The target is toxin HigB-2 from Methanosarcinales.

Target sequence: MVDVKFEAVPEFRKELKKLSKKYRSLNNDFENFQKVLTKTLPNHTSGTFEISGLGANVKTPIYKVKNFRSRDFRGKGCRSGFRIIYAHMQDSEKIIFIEIYHKSNKSNHVVETIKKYFEEI

Starting minibinder sequence: SEEIEIYKKMTETEEGLERVAQMIYDAISNGDFEEAEILLEAFPKEDEDYLYFKILYEVNKEESQ

A model of the two together, with the target as the first chain:
Amino acid sequence: MVDVKFEAVPEFRKELKKLSKKYRSLNNDFENFQKVLTKTLPNHTSGTFEISGLGANVKTPIYKVKNFRSRDFRGKGCRSGFRIIYAHMQDSEKIIFIEIYHKSNKSNHVVETIKKYFEEI
Amino acid sequence: SEEIEIYKKMTETEEGLERVAQMIYDAISNGDFEEAEILLEAFPKEDEDYLYFKILYEVNKEESQ
């Protein structure tokens, strides 16, 4: 069993708090996701994709979760409509959550937030 | 059991499969592990969500003890 350390940047914490006021199951759904991810790493969960096009100076692998299961949503295809962005620090088995949003509020993730924390140089 | 066969039939359509998937997640989230186990028995093991549900079921059931 590999111990996984979960951290989050301030932007993620702010958005999670904001969304959880509207979506009352979200904190529990997020906790469930972390439990599963702990067991699947170094493999990621189904419906999780590495983000490309971040430039050569972002060397840490960054992932987007598109198949997030939630009690508050019963969508087809992308399930709940929540999107989670995280970095996987492979050397230390650390997950750093960067962004959470619902597709009804945003069309895509914000590359600037990723670069703020993970762009080298 | 007769319940398992009913749920297996539901998974034969895309809509029914998603409904059973949501029932599994809801049951685990509610701590209804007996119901979750019945639903998981019916759920296709080759489905991409099966491993997610199986792991979550096992973790949450162990925590409830």

Every structure and outcome below reflects how a structure prediction model sees the interface, and none is a laboratory measurement.

## Variant 1

What does L56Y, in the binder's helix 4, do to the starting design?

Prediction: The variant is predicted to bind much more weakly, so the starting design remains the reference, the best design so far. Binder Leu56 rests against target Asn32 and Val36, whereas tyrosine leaves no reliable binding arrangement. The ring may be too bulky for this spot.

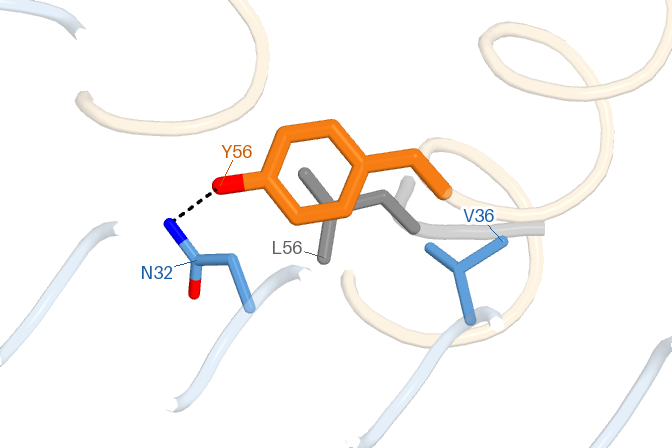
L56Y beside target Asn32 and Val36, with the old side chain gray, the new one orange and target residues blue. Here and below, any dashes link polar atoms that lie close in one sampled model; the description keeps to bonds found in a majority of the models.

## Variant 2

How does N30D, in the binder's helix 2, affect binding?

Prediction: It is expected to help, and the variant becomes the reference. Binder Asn30 hydrogen-bonds to target Arg71, and Asp30 turns that link into a salt bridge. A negative side chain of similar size probably suits the positive arginine better.

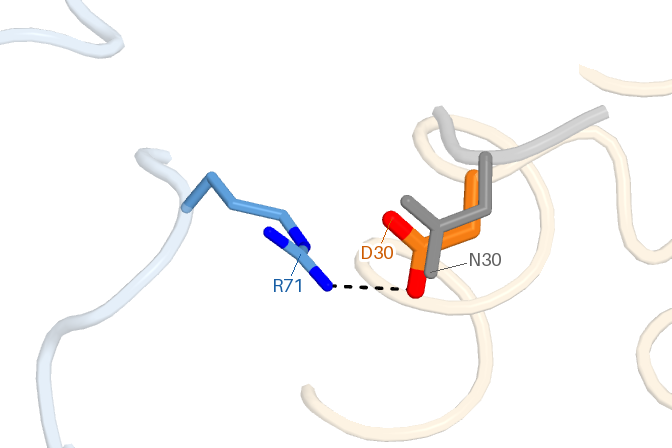
N30D with target Arg71.

## Variant 3

With N30D in place, what follows from D26N, one helical turn away?

Prediction: This mutation is predicted to strengthen binding and joins N30D in the reference. Binder Asn26 gives up the aspartate's salt bridge to target Arg71 but still lies against that residue, and it hydrogen-bonds to the backbone of target Asp72. With binder Asp30 available to pair with the arginine, a neutral amide may fit better near the acidic Asp72.

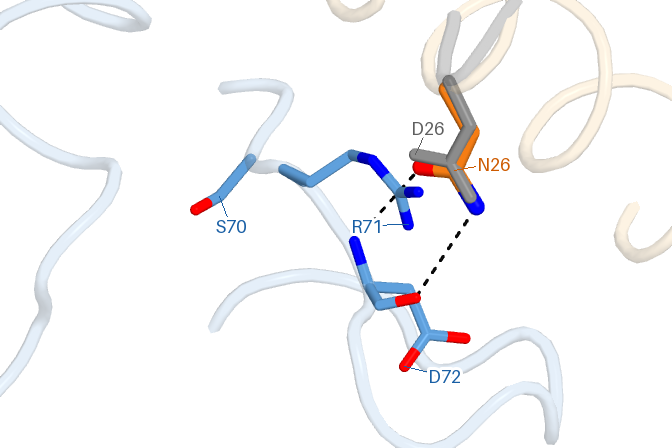
D26N with target Ser70, Arg71 and Asp72.

## Variant 4

What happens when Y25A shortens a side chain in helix 2?

Prediction: The mutation is predicted to weaken binding greatly and is dropped. Binder Tyr25 hydrogen-bonds to target Asp29 and Asn32 while nestling against Asp29, Arg69, Ser70 and Arg71. With alanine, the binder cannot be placed with confidence, suggesting that the tyrosine is an anchor.

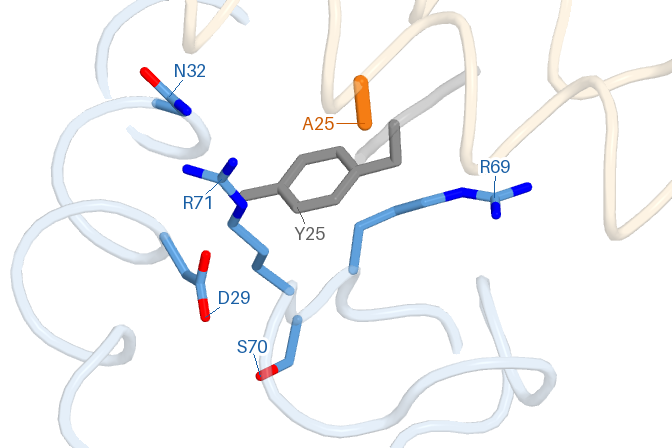
Y25A with target Asp29, Asn32, Arg69, Ser70 and Arg71.

## Variant 5

How does S29N, also in helix 2, compare with the reference?

Prediction: The two are predicted to bind about equally, so binder Ser29 stays. Asparagine keeps the serine's hydrogen bond to target Asn28 and adds another to Asn32. Losses elsewhere, including the bond from binder Asn26 to the target Asp72 backbone, may cancel the gain.

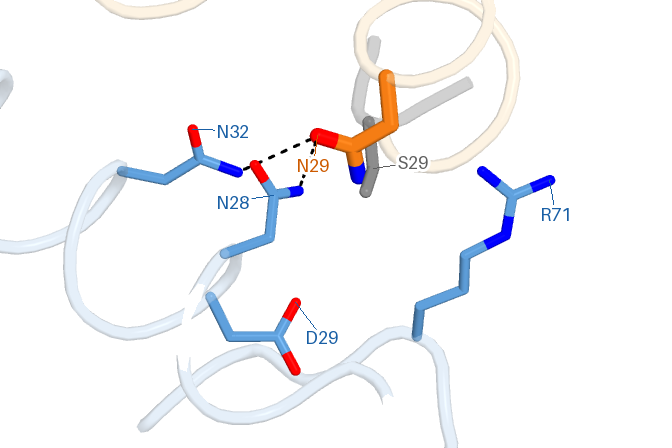
S29N with target Asn28, Asp29, Asn32 and Arg71.

## Variant 6

What is the effect of E48K, a charge reversal in a binder loop?

Prediction: It is expected to hurt severely, and the reference stands. Binder Glu48 touches target Ser46 and forms a backbone hydrogen bond with it, but the lysine variant has no convincing docked position. Repulsion from the site's arginines is a possible cause, though the Ser46 contacts alone do not explain the result.

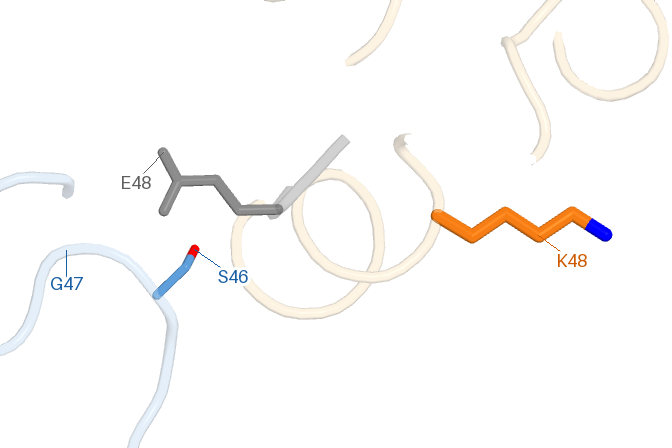
E48K laid onto the reference's pose, with target Ser46 and Gly47.

## Variant 7

How does the binder fare with D49W in helix 4?

Prediction: Predicted binding is essentially unchanged, and the reference keeps Asp49. That aspartate hydrogen-bonds to target Ser46 and Asn67 and forms a salt bridge with Arg69. Tryptophan instead presses against target Asn67, Arg69 and Cys78, so its broad surface apparently makes up for the lost polar links.

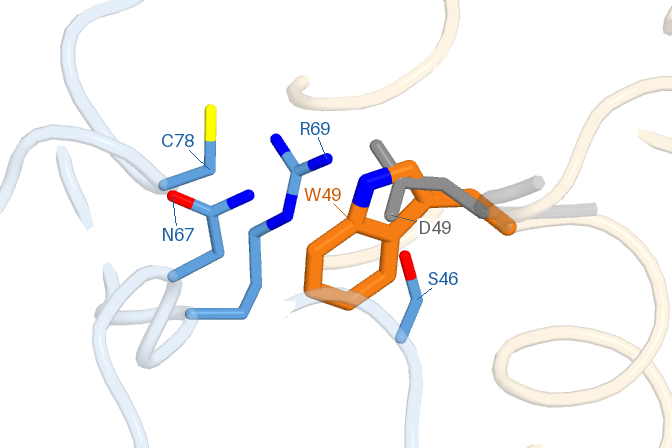
D49W with target Ser46, Asn67, Arg69 and Cys78.

## Variant 8

What does Y25R, which puts a long, positive side chain in helix 2, do?

Prediction: This variant is predicted to bind far more weakly and is set aside. The hold of binder Tyr25 around target Asp29 gives way to an uncertain placement. Arginine could in principle pair with that aspartate, but it lacks the ring and may be repelled by target Arg69 and Arg71.

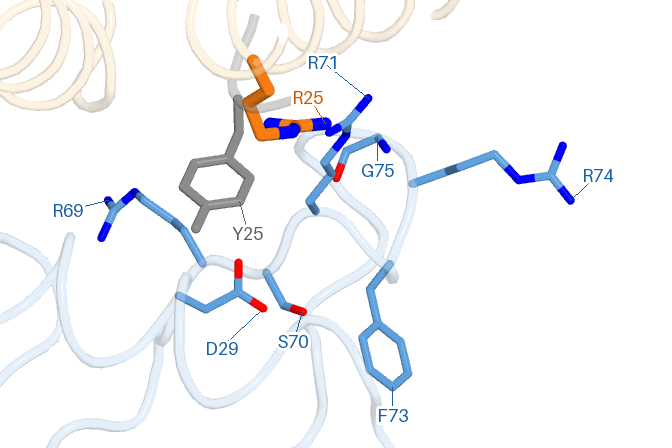
Y25R with target residues including Asp29, Arg69, Arg71 and Arg74.

## Variant 9

What comes of Y25Q, a neutral amide at the same position?

Prediction: It is expected to hurt greatly, leaving the reference as it is. The binder shifts, and its Gln25 touches target Gly75 and hydrogen-bonds to that backbone in place of the tyrosine's contacts. Binder Glu18 and Gln22 also lose their links to target Arg69. Hydrogen-bonding ability alone seems unable to hold the original arrangement.

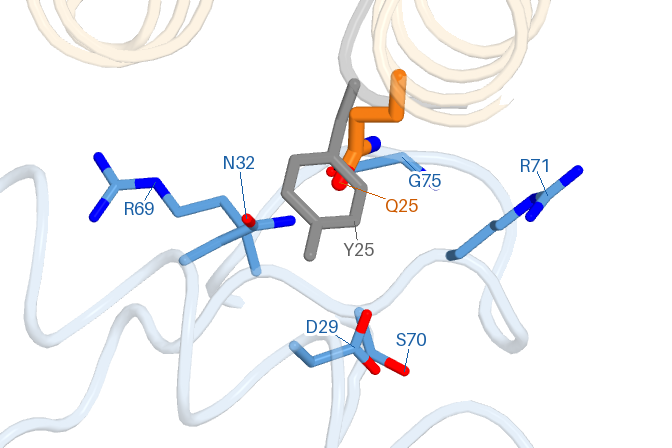
Y25Q with target Asp29, Asn32, Arg69, Ser70, Arg71 and Gly75.

## Variant 10

How does the shorter amide of Y25N perform?

Prediction: The mutation is predicted to weaken binding sharply and is not kept. Of the tyrosine's partners, binder Asn25 retains only target Arg69, without the hydrogen bonds to Asp29 and Asn32. The position probably needs both the ring's surface and the hydroxyl's reach.

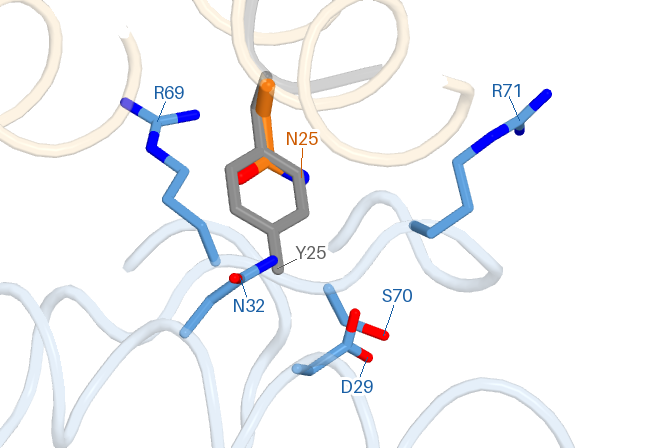
Y25N with target Asp29, Asn32, Arg69, Ser70 and Arg71.

## Variant 11

What does I55S in helix 4 mean for binding?

Prediction: The variant is predicted to bind more weakly, so binder Ile55 remains. Isoleucine leans on target Val36 and Lys39, while serine reaches only Lys39. The small polar side chain likely leaves the hydrophobic valine less well covered.

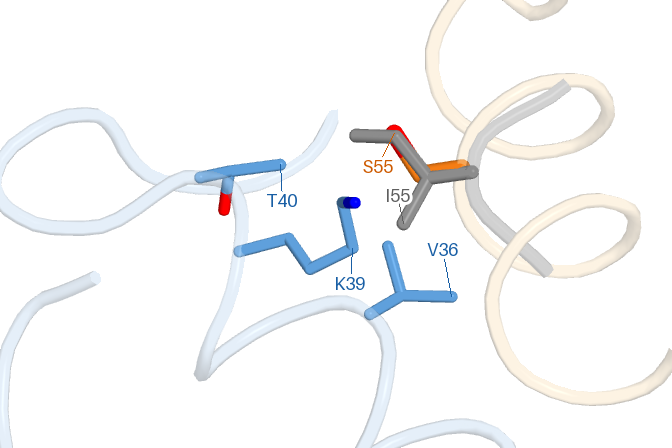
I55S with target Val36, Lys39 and Thr40.

## Variant 12

How does L56M, a swap between hydrophobic residues in helix 4, turn out?

Prediction: It is expected to hurt, and the reference retains Leu56. Methionine meets the same target residues, Asn32 and Val36, but binder Tyr25 loses its hydrogen bond to Asn32. Together with L56Y, this suggests that leucine's compact, branched shape matters.

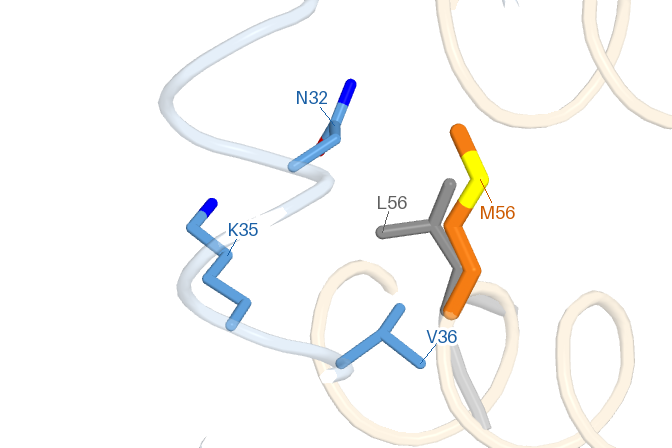
L56M with target Asn32, Lys35 and Val36.

## Variant 13

What happens when N60Y places a ring further along helix 4?

Prediction: The mutation is expected to make little difference and is not adopted. Binder Asn60 hydrogen-bonds to target Asn32 and Lys35. Tyrosine loses the Lys35 bond but both bonds to and rests against Asn32, which may be an even trade.

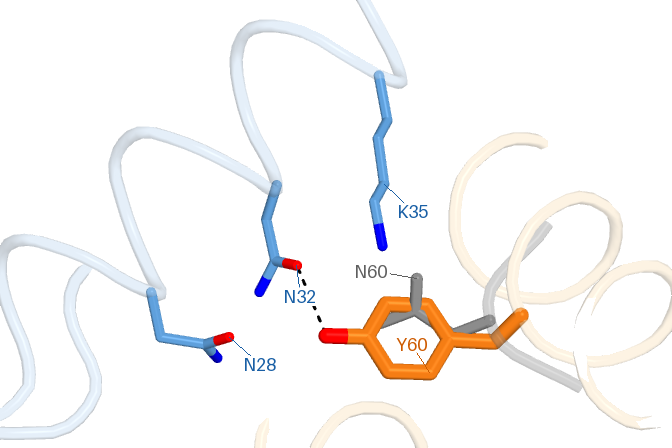
N60Y with target Asn28, Asn32 and Lys35.

## Variant 14

How does a positive charge there, N60R, affect the design?

Prediction: Binding is predicted to stay about level, so the reference holds. Binder Arg60 keeps the hydrogen bond to target Asn32 but, instead of bonding to Lys35, brings a like charge near it. Added packing between binder Glu63 and that lysine may soften the cost.

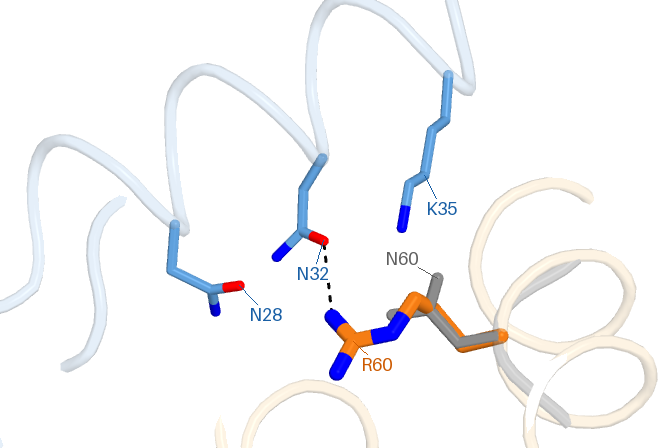
N60R with target Asn28, Asn32 and Lys35.

## Variant 15

What results from Q22G, which removes a side chain from helix 2?

Prediction: The variant is predicted to bind more tightly and becomes the reference. Binder Gln22 hydrogen-bonds to target Arg69 and the Ser70 backbone and sits against Asp72 and Gly77, whereas glycine only grazes Asp72, Gly77 and Cys78.

Elsewhere, binder Tyr25 gains contact with target Cys78, and binder Glu48 gains a hydrogen bond to target Asn67 and a salt bridge with Arg79. Binder Glu18 loses its salt bridges to target Arg69 and Arg79. Removing bulk may let the surfaces settle into a fit that outweighs the losses.

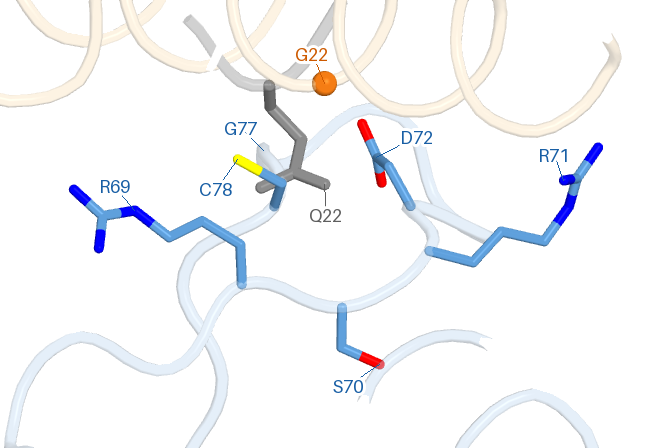
Q22G with target Arg69, Ser70, Arg71, Asp72, Gly77 and Cys78.

## Variant 16

How does this reference respond to N60P in helix 4?

Prediction: Proline is predicted to weaken binding substantially and is left out. The hydrogen bond from binder Asn60 to target Lys35 disappears with no lasting contact in its place, and binder Glu63 loses its salt bridge to the same lysine. Since tyrosine and arginine are tolerated here, proline's distortion of the helix is the likely cause.

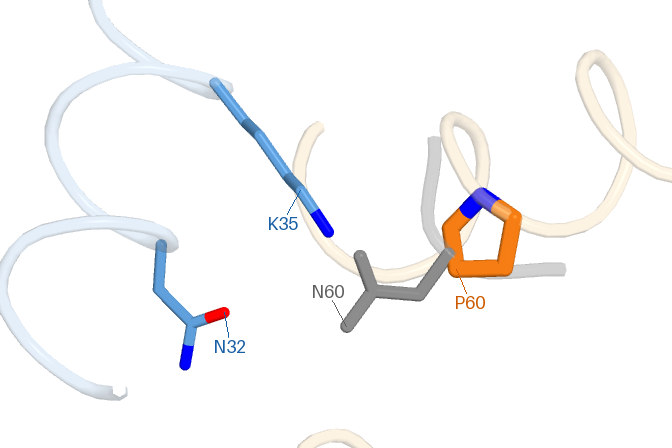
N60P with target Asn32 and Lys35.

## Variant 17

What is the effect of N26M, a nonpolar replacement in helix 2?

Prediction: It is expected to hurt, so binder Asn26 is retained. Methionine lies against target Arg71, Arg74 and Cys78 but lacks the asparagine's hydrogen bond to the Asp72 backbone. Binder Glu48 also loses its bonds to target Ser46 and Asn67. The new packing apparently cannot repay these polar losses.

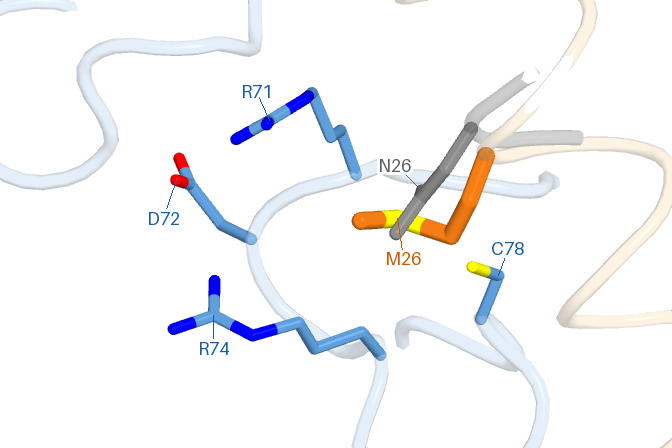
N26M with target Arg71, Asp72, Arg74 and Cys78.

## What the predictions favor

The best design overall carries Q22G/D26N/N30D. It has a confidently modelled interface and is predicted to bind much more tightly than the starting design.

Final sequence: SEEIEIYKKMTETEEGLERVAGMIYNAISDGDFEEAEILLEAFPKEDEDYLYFKILYEVNKEESQ

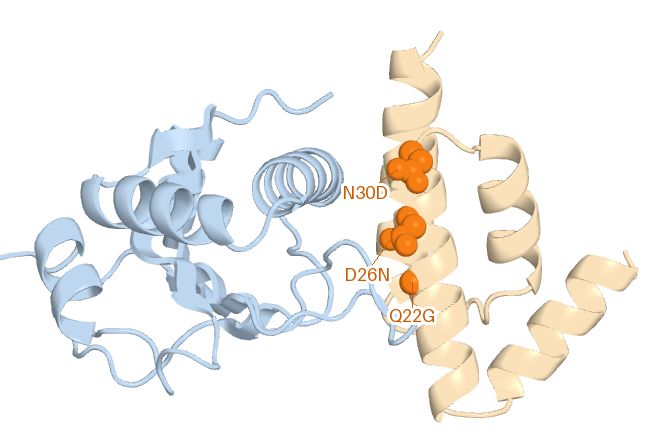
The whole final complex, with the target pale blue, the binder pale orange and the side chains that differ from the start as orange spheres.

On the binder's helix 2, the predictions favor Tyr25 as the anchor, linking target Asp29 and Asn32 with the loop around Arg69. They also favor an acid at binder position 30 for target Arg71, a neutral amide at 26 for the target Asp72 backbone, and glycine over glutamine at 22.

On helix 4, they favor the branched, hydrophobic Ile55 and Leu56 against target Val36, with the acidic Glu48 in the preceding loop facing target Ser46, Asn67 and Arg79. Binder Tyr52, Phe53, Val59 and Glu63 also make contact, though no variant tests them. Binder positions 29, 49 and 60 accept some replacements without predicted gain.

The changes to avoid in the binder are replacing Tyr25, reversing the charge at 48, putting serine at 55, using tyrosine or methionine at 56, placing methionine at 26, and introducing proline at 60.